Biochemist: A tryptophan, the only one in cold shock-like protein CspA, sits in the site this nanobody is modelled against.

The target sequence is: MQTGIVKWFNDAKGFGFIKPDAGGDDLFAHFSEIRAEGFKSLQENQRVQFEVKNGPKGLQAANITPL

The starting nanobody is: QVQLVESGGGLVQAGDSLRLSCAASGRTSGTFFMGWFRQALGKEREFVAVIIWSVGYTYYTDSVKGRFTISRDNAKNTVYLQMNSLKPEDTAVYYCARIPADRGRYFERPSSYDYWGQGTQVTVSS

The two are predicted to dock like this:
Amino acid sequence: MQTGIVKWFNDAKGFGFIKPDAGGDDLFAHFSEIRAEGFKSLQENQRVQFEVKNGPKGLQAANITPL
Amino acid sequence: QVQLVESGGGLVQAGDSLRLSCAASGRTSGTFFMGWFRQALGKEREFVAVIIWSVGYTYYTDSVKGRFTISRDNAKNTVYLQMNSLKPEDTAVYYCARIPADRGRYFERPSSYDYWGQGTQVTVSS
């Protein structure tokens, strides 16, 4: 369980990147991992809670919850 | 700094295939996008394809979907563009480009990219 800040999110393509507070490389964030009602999106500079998922395509943010 | 060198261009007939390569050197670590753009004579440079290096996700402009495939080789720091079923309208100078992920929001815009190769000519005759 980590926290971080959304760098940017592209609504049209459904993805963006999160900068982890703990450091390291920016993490890919797919819209399907956003835990919100309705249209799943994130805002630039939004604080989020998330997990790091090691999937078949590499490390990604998972279970992304706005803070 | 990053240096990008394209290769694999040439003259081919309509319906042929061609594979472009873009070798990256210099500071190649981090999270970034690698893309291909093209510029036909008298036209603006336009987006063709991009790969998000860390996760391997790809995006294509509509006119090349199903015909072109972008891929990567992590060990060689090289991105490829496999171009199948080539058409005369694919004739252009093809450019490789790179941008860090934190500036990749508008990856379809040439103005978003800081690093460019010299270009390789692809000519498709009928």

Numbering runs sequentially along each chain, without an antibody scheme. What kind of evidence do we have?

Structural biologist: Every structure and outcome is computed, and none is measured in an assay.

Biochemist: Is the binder mutation G104S, in CDR3, tolerated without loss of affinity?

Structural biologist: No, predicted affinity falls. Glycine and serine both only graze target W8, but CDR2 loses contacts with target F15, K57 and Q60 while gaining H30. The loop may depend on glycine's flexibility.

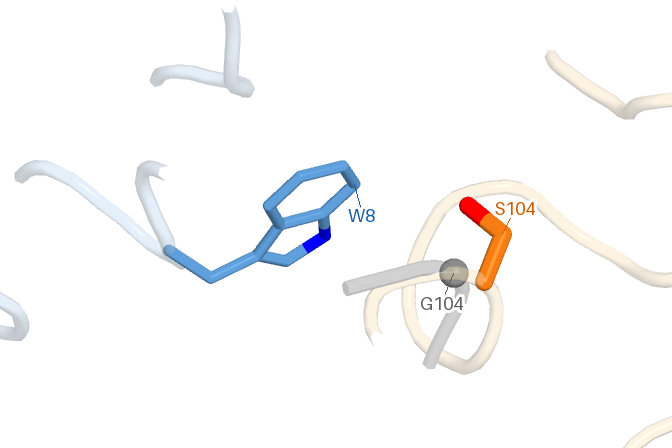
G104S beside target W8, with the old side chain gray, the new one orange and target residues blue. Each close-up shows one of several predicted models, with close polar atoms joined by dashes; the text follows the consensus of the predictions, so the two can differ.

Biochemist: How would you characterise the effect of G30R, in CDR1?

Structural biologist: Neutral: predicted binding is essentially unaltered. Arginine turns a glancing contact with target D25 into a salt bridge, perhaps too exposed to water to add much.

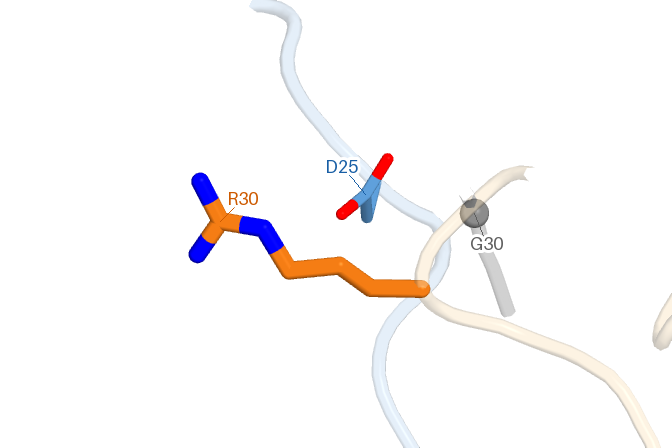
G30R beside target D25.

Biochemist: Would you expect F33R/A101P to destabilise the complex?

Structural biologist: Yes, severely, according to the prediction. In the current lead, binder F33 rests against target W8, F15 and F17, and binder A101 makes a backbone hydrogen bond to that tryptophan. This candidate cannot be placed reliably. Arginine brings charge to an aromatic patch and proline lacks a backbone NH, so either could be responsible.

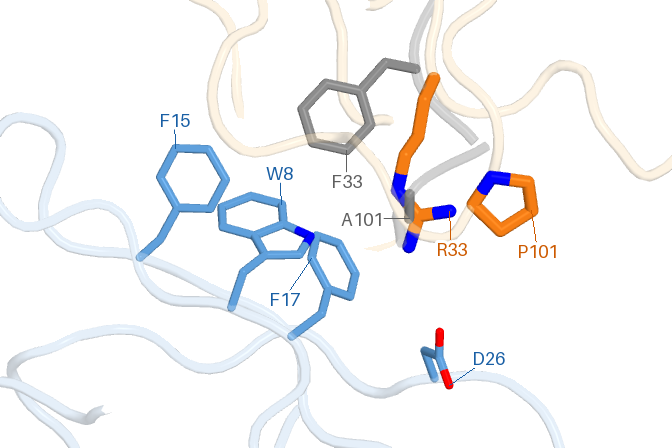
F33R/A101P laid onto the earlier pose, with target W8, F15, F17 and D26.

Biochemist: Would you keep G30S/R105W or drop it?

Structural biologist: Drop it; predicted binding suffers. Binder R105 lies against target W8, hydrogen-bonds to F9 and N10, and forms a salt bridge with E44. Tryptophan probably cannot reproduce that network, but the new pose is uncertain and G30S may contribute.

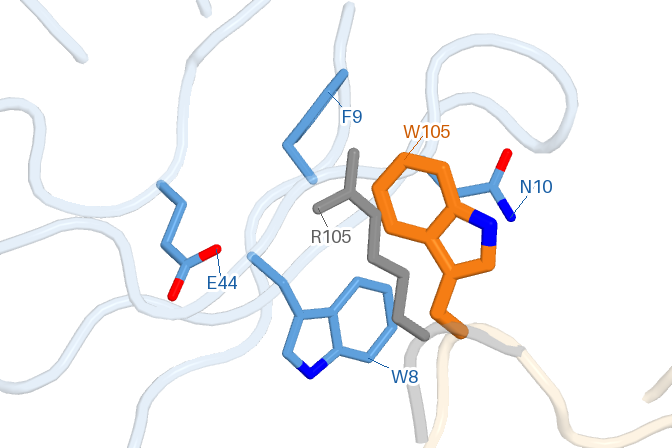
R105W with target W8, F9, N10 and E44.

Biochemist: After V55T/R103S, does the binder attach better?

Structural biologist: No, it is predicted to attach less well. In CDR2, threonine keeps valine's contact with target F28 but loses Q60. Binder position 103 only brushes target W8 either way, though the two effects cannot be separated.

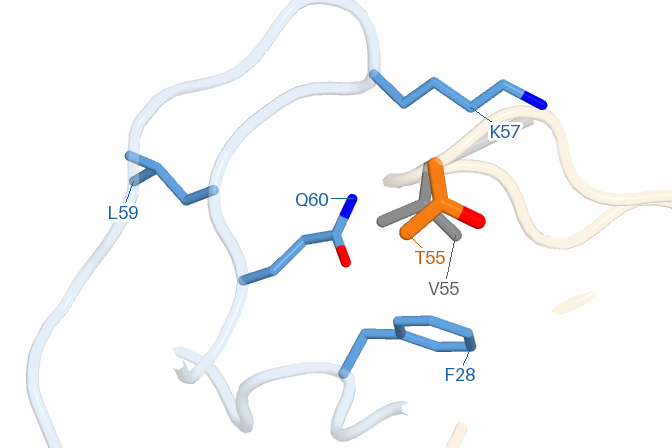
V55T with target F28, K57, L59 and Q60.

Biochemist: Is T31S, in CDR1, tolerated without loss of affinity?

Structural biologist: Yes, and predicted affinity even improves. Threonine leans on target F17, whereas serine sits against target D26 and hydrogen-bonds to its backbone. That bond may outweigh the salt bridge lost between binder D102 and target K7. This candidate becomes the current lead.

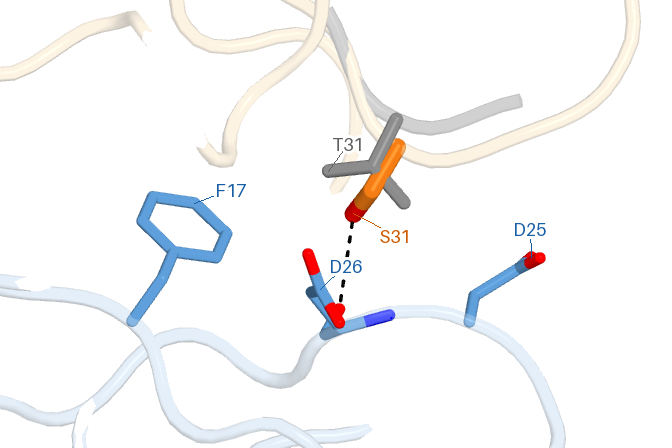
T31S with target F17, D25 and D26.

Biochemist: Characterise the effect of D102K, in CDR3.

Structural biologist: Neutral: modelled binding stays about the same. Aspartate touches target K7 but lies near the similarly charged D26. Lysine instead makes a backbone hydrogen bond to target W8, apparently an even trade, so the current lead keeps aspartate.

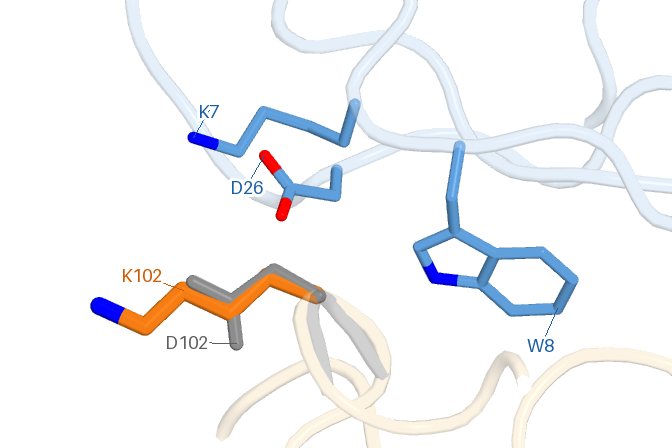
D102K with target K7, W8 and D26.

Biochemist: Would you expect I52E, in CDR2, to destabilise the complex?

Structural biologist: Yes, the predicted loss is large. Isoleucine spans target F15, F17 and F28, while glutamate reaches only the last two. Burying a carboxylate among those rings is probably costly. Binder R72 also approaches the positive target K57, although binder D102 regains its salt bridge.

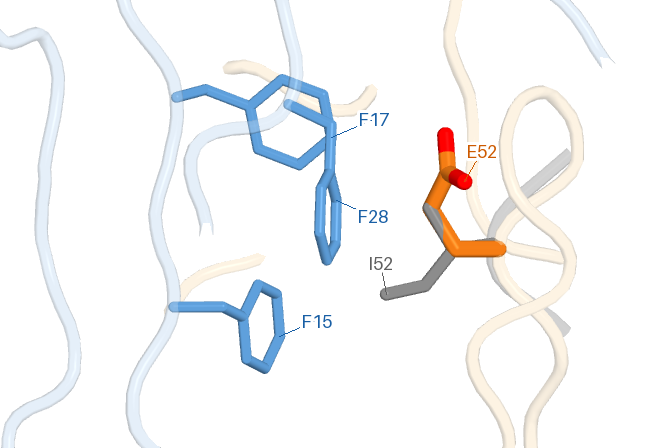
I52E with target F15, F17 and F28.

Biochemist: Would you keep or drop Y57L/Y59F, also in CDR2?

Structural biologist: Keep it; predicted binding improves, and both mutations join T31S in the current lead. Binder position 57 still meets target F28, and position 59 still meets target K13 and F15, so the contacts don't explain the gain. Less polar side chains may suit this surface, but neither mutation can be credited alone.

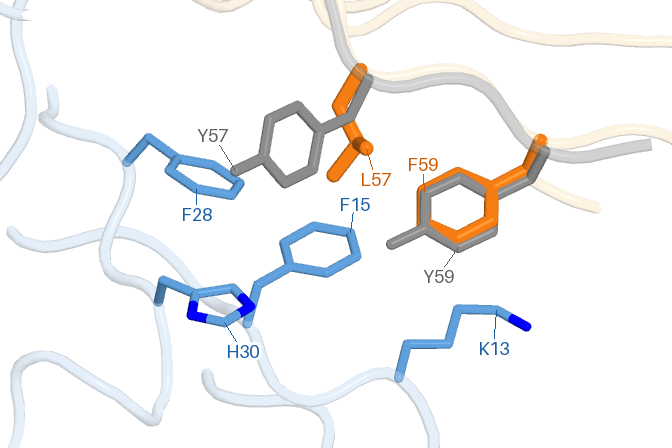
Y57L/Y59F with target K13, F15, F28 and H30.

Biochemist: Does the binder attach better after S54K?

Structural biologist: No, less well in the prediction. This CDR2 serine skims target F17, F28, K57 and G58. Lysine forms a salt bridge with target D25, but binder I52 loses target F28, and that packing may be worth more.

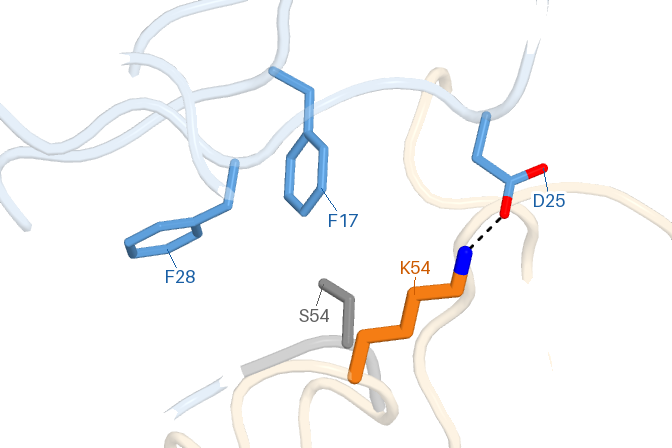
S54K with target F17, D25 and F28.

Biochemist: Is S54W/A101D tolerated?

Structural biologist: No, predicted affinity drops sharply. The tryptophan hardly reaches target K57 and G58. Aspartate keeps alanine's contacts and pairs with target K7, but presses against the negative D26. Binder I52 loses target F17 and F28, suggesting that one or both mutations disturb the central packing.

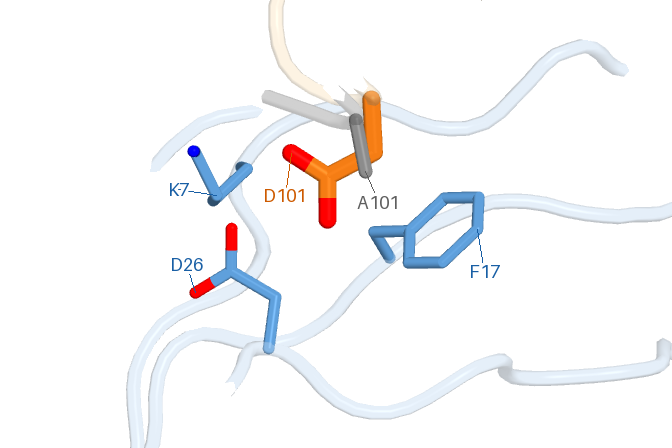
A101D with target K7, F17 and D26.

Biochemist: How would you characterise A101W on its own?

Structural biologist: Strongly unfavourable: predicted binding suffers badly. Tryptophan touches target F17 and F28, but alanine's backbone bond to target W8 disappears, and binder D102 makes one instead. Binder S31 loses its hydrogen bond, and binder I52 loses target F17. The bulky ring seems to crowd out its neighbours.

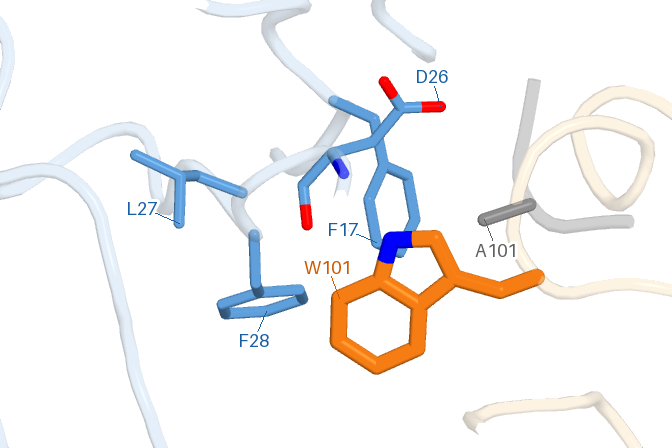
A101W with target F17, D26, L27 and F28.

Biochemist: Would you expect L57M to destabilise the complex?

Structural biologist: No, predicted stability stays about the same. Methionine keeps leucine's contact with target F28 and adds F15 without evident benefit, so leucine stays.

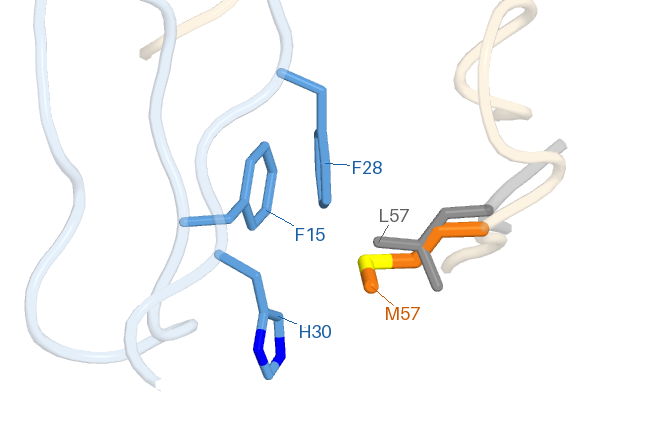
L57M with target F15, F28 and H30.

Biochemist: Would you keep F107D, in CDR3, or drop it?

Structural biologist: Drop it; predicted binding is far weaker. Phenylalanine lies against target K13, presumably along its hydrocarbon stem. Aspartate might seem a natural partner for lysine, but offers little nonpolar surface. No dependable pose emerges to confirm that explanation.

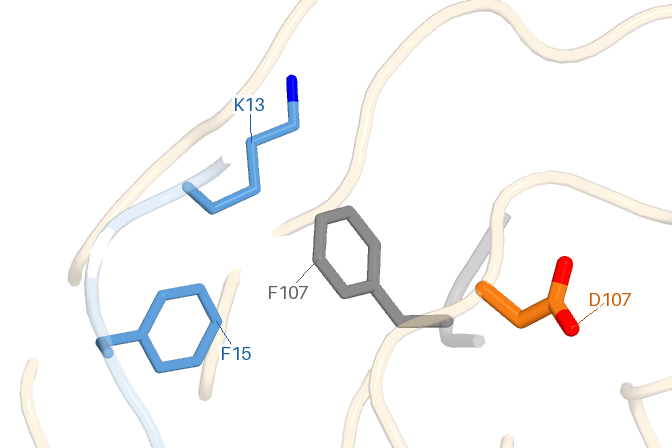
F107D with target K13 and F15.

Biochemist: After R105E, does the binder attach better than before?

Structural biologist: Yes, it is predicted to attach better. In the current lead, arginine contacts target W8 and hydrogen-bonds to the F9 backbone. Glutamate keeps target W8, touches and hydrogen-bonds to N10, and bonds through its own backbone to K13. Those bonds may outweigh binder F59 losing target K13. R105E is carried forward.

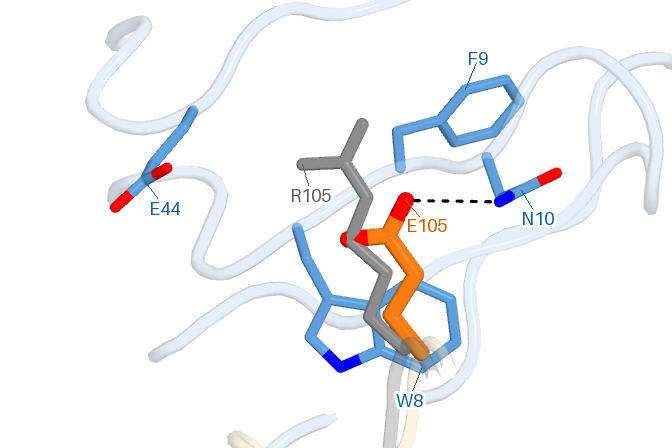
R105E with target W8, F9, N10 and E44.

Biochemist: Is G104I tolerated without loss of affinity?

Structural biologist: No, much of the predicted affinity is lost. Isoleucine turns a glancing contact into packing against target W8 and F15, but the binder shifts. Although CDR2 gains contacts with target H30, K57 and Q60, binder S31 leaves target D26 and binder F33 leaves target W8. Together with the serine result, this suggests the position needs glycine.

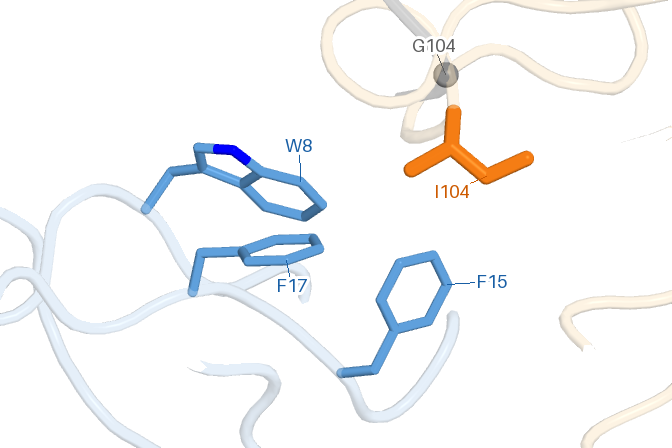
G104I with target W8, F15 and F17, the old binder laid onto the new pose.

Biochemist: Characterise the effect of S31D/E105A.

Structural biologist: Very unfavourable: predicted binding falls steeply, and the pose is unreliable. Aspartate would put negative charge where serine meets target D26, while alanine cannot make glutamate's side-chain bond to target N10. Either or both could matter.

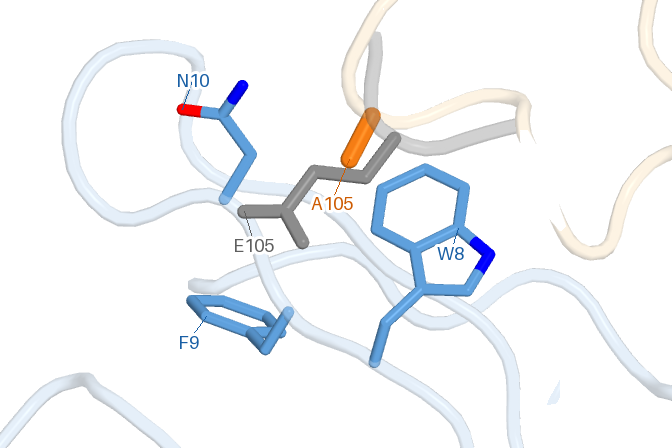
E105A with target W8, F9 and N10.

Biochemist: Which design comes out best overall?

Structural biologist: The one carrying T31S/Y57L/Y59F/R105E. It is predicted to bind far better than the start, with moderate confidence in its interface.

Its sequence is: QVQLVESGGGLVQAGDSLRLSCAASGRTSGSFFMGWFRQALGKEREFVAVIIWSVGLTFYTDSVKGRFTISRDNAKNTVYLQMNSLKPEDTAVYYCARIPADRGEYFERPSSYDYWGQGTQVTVSS

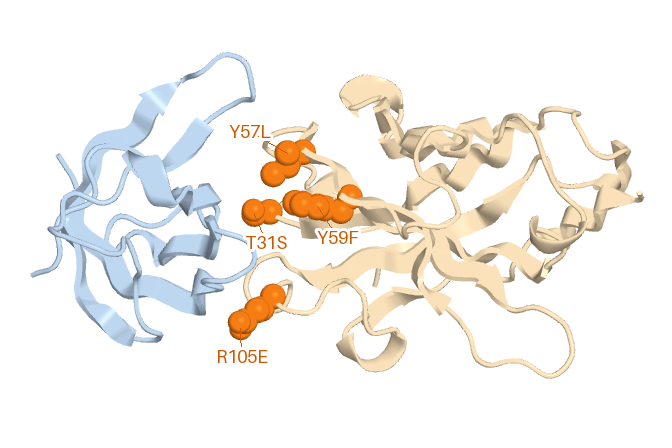
The whole final complex, with the target pale blue, the binder pale orange and side chains that differ from the start as orange spheres.

Biochemist: So what does this target want from a binder?

Structural biologist: The predictions favour hydrophobic cover for its aromatic strands. Binder F33 covers target W8 and F17, and binder I52 spans target F15, F17 and F28. Binder V55 and leucine or methionine at 57 meet target F28, while binder F59 meets target F15.

Around that patch, they favour well-placed polar contacts: binder S31 to the backbone of target D26, the backbone of binder A101 to target W8, and binder E105 to target N10. Target K13 takes both packing from binder F107 and a salt bridge from binder E108.

They also favour keeping the binder small at 54 and 101, with glycine at 104. Avoid acidic replacements at binder 52 and 107, and be wary of any new salt bridge or bulky side chain that costs existing packing.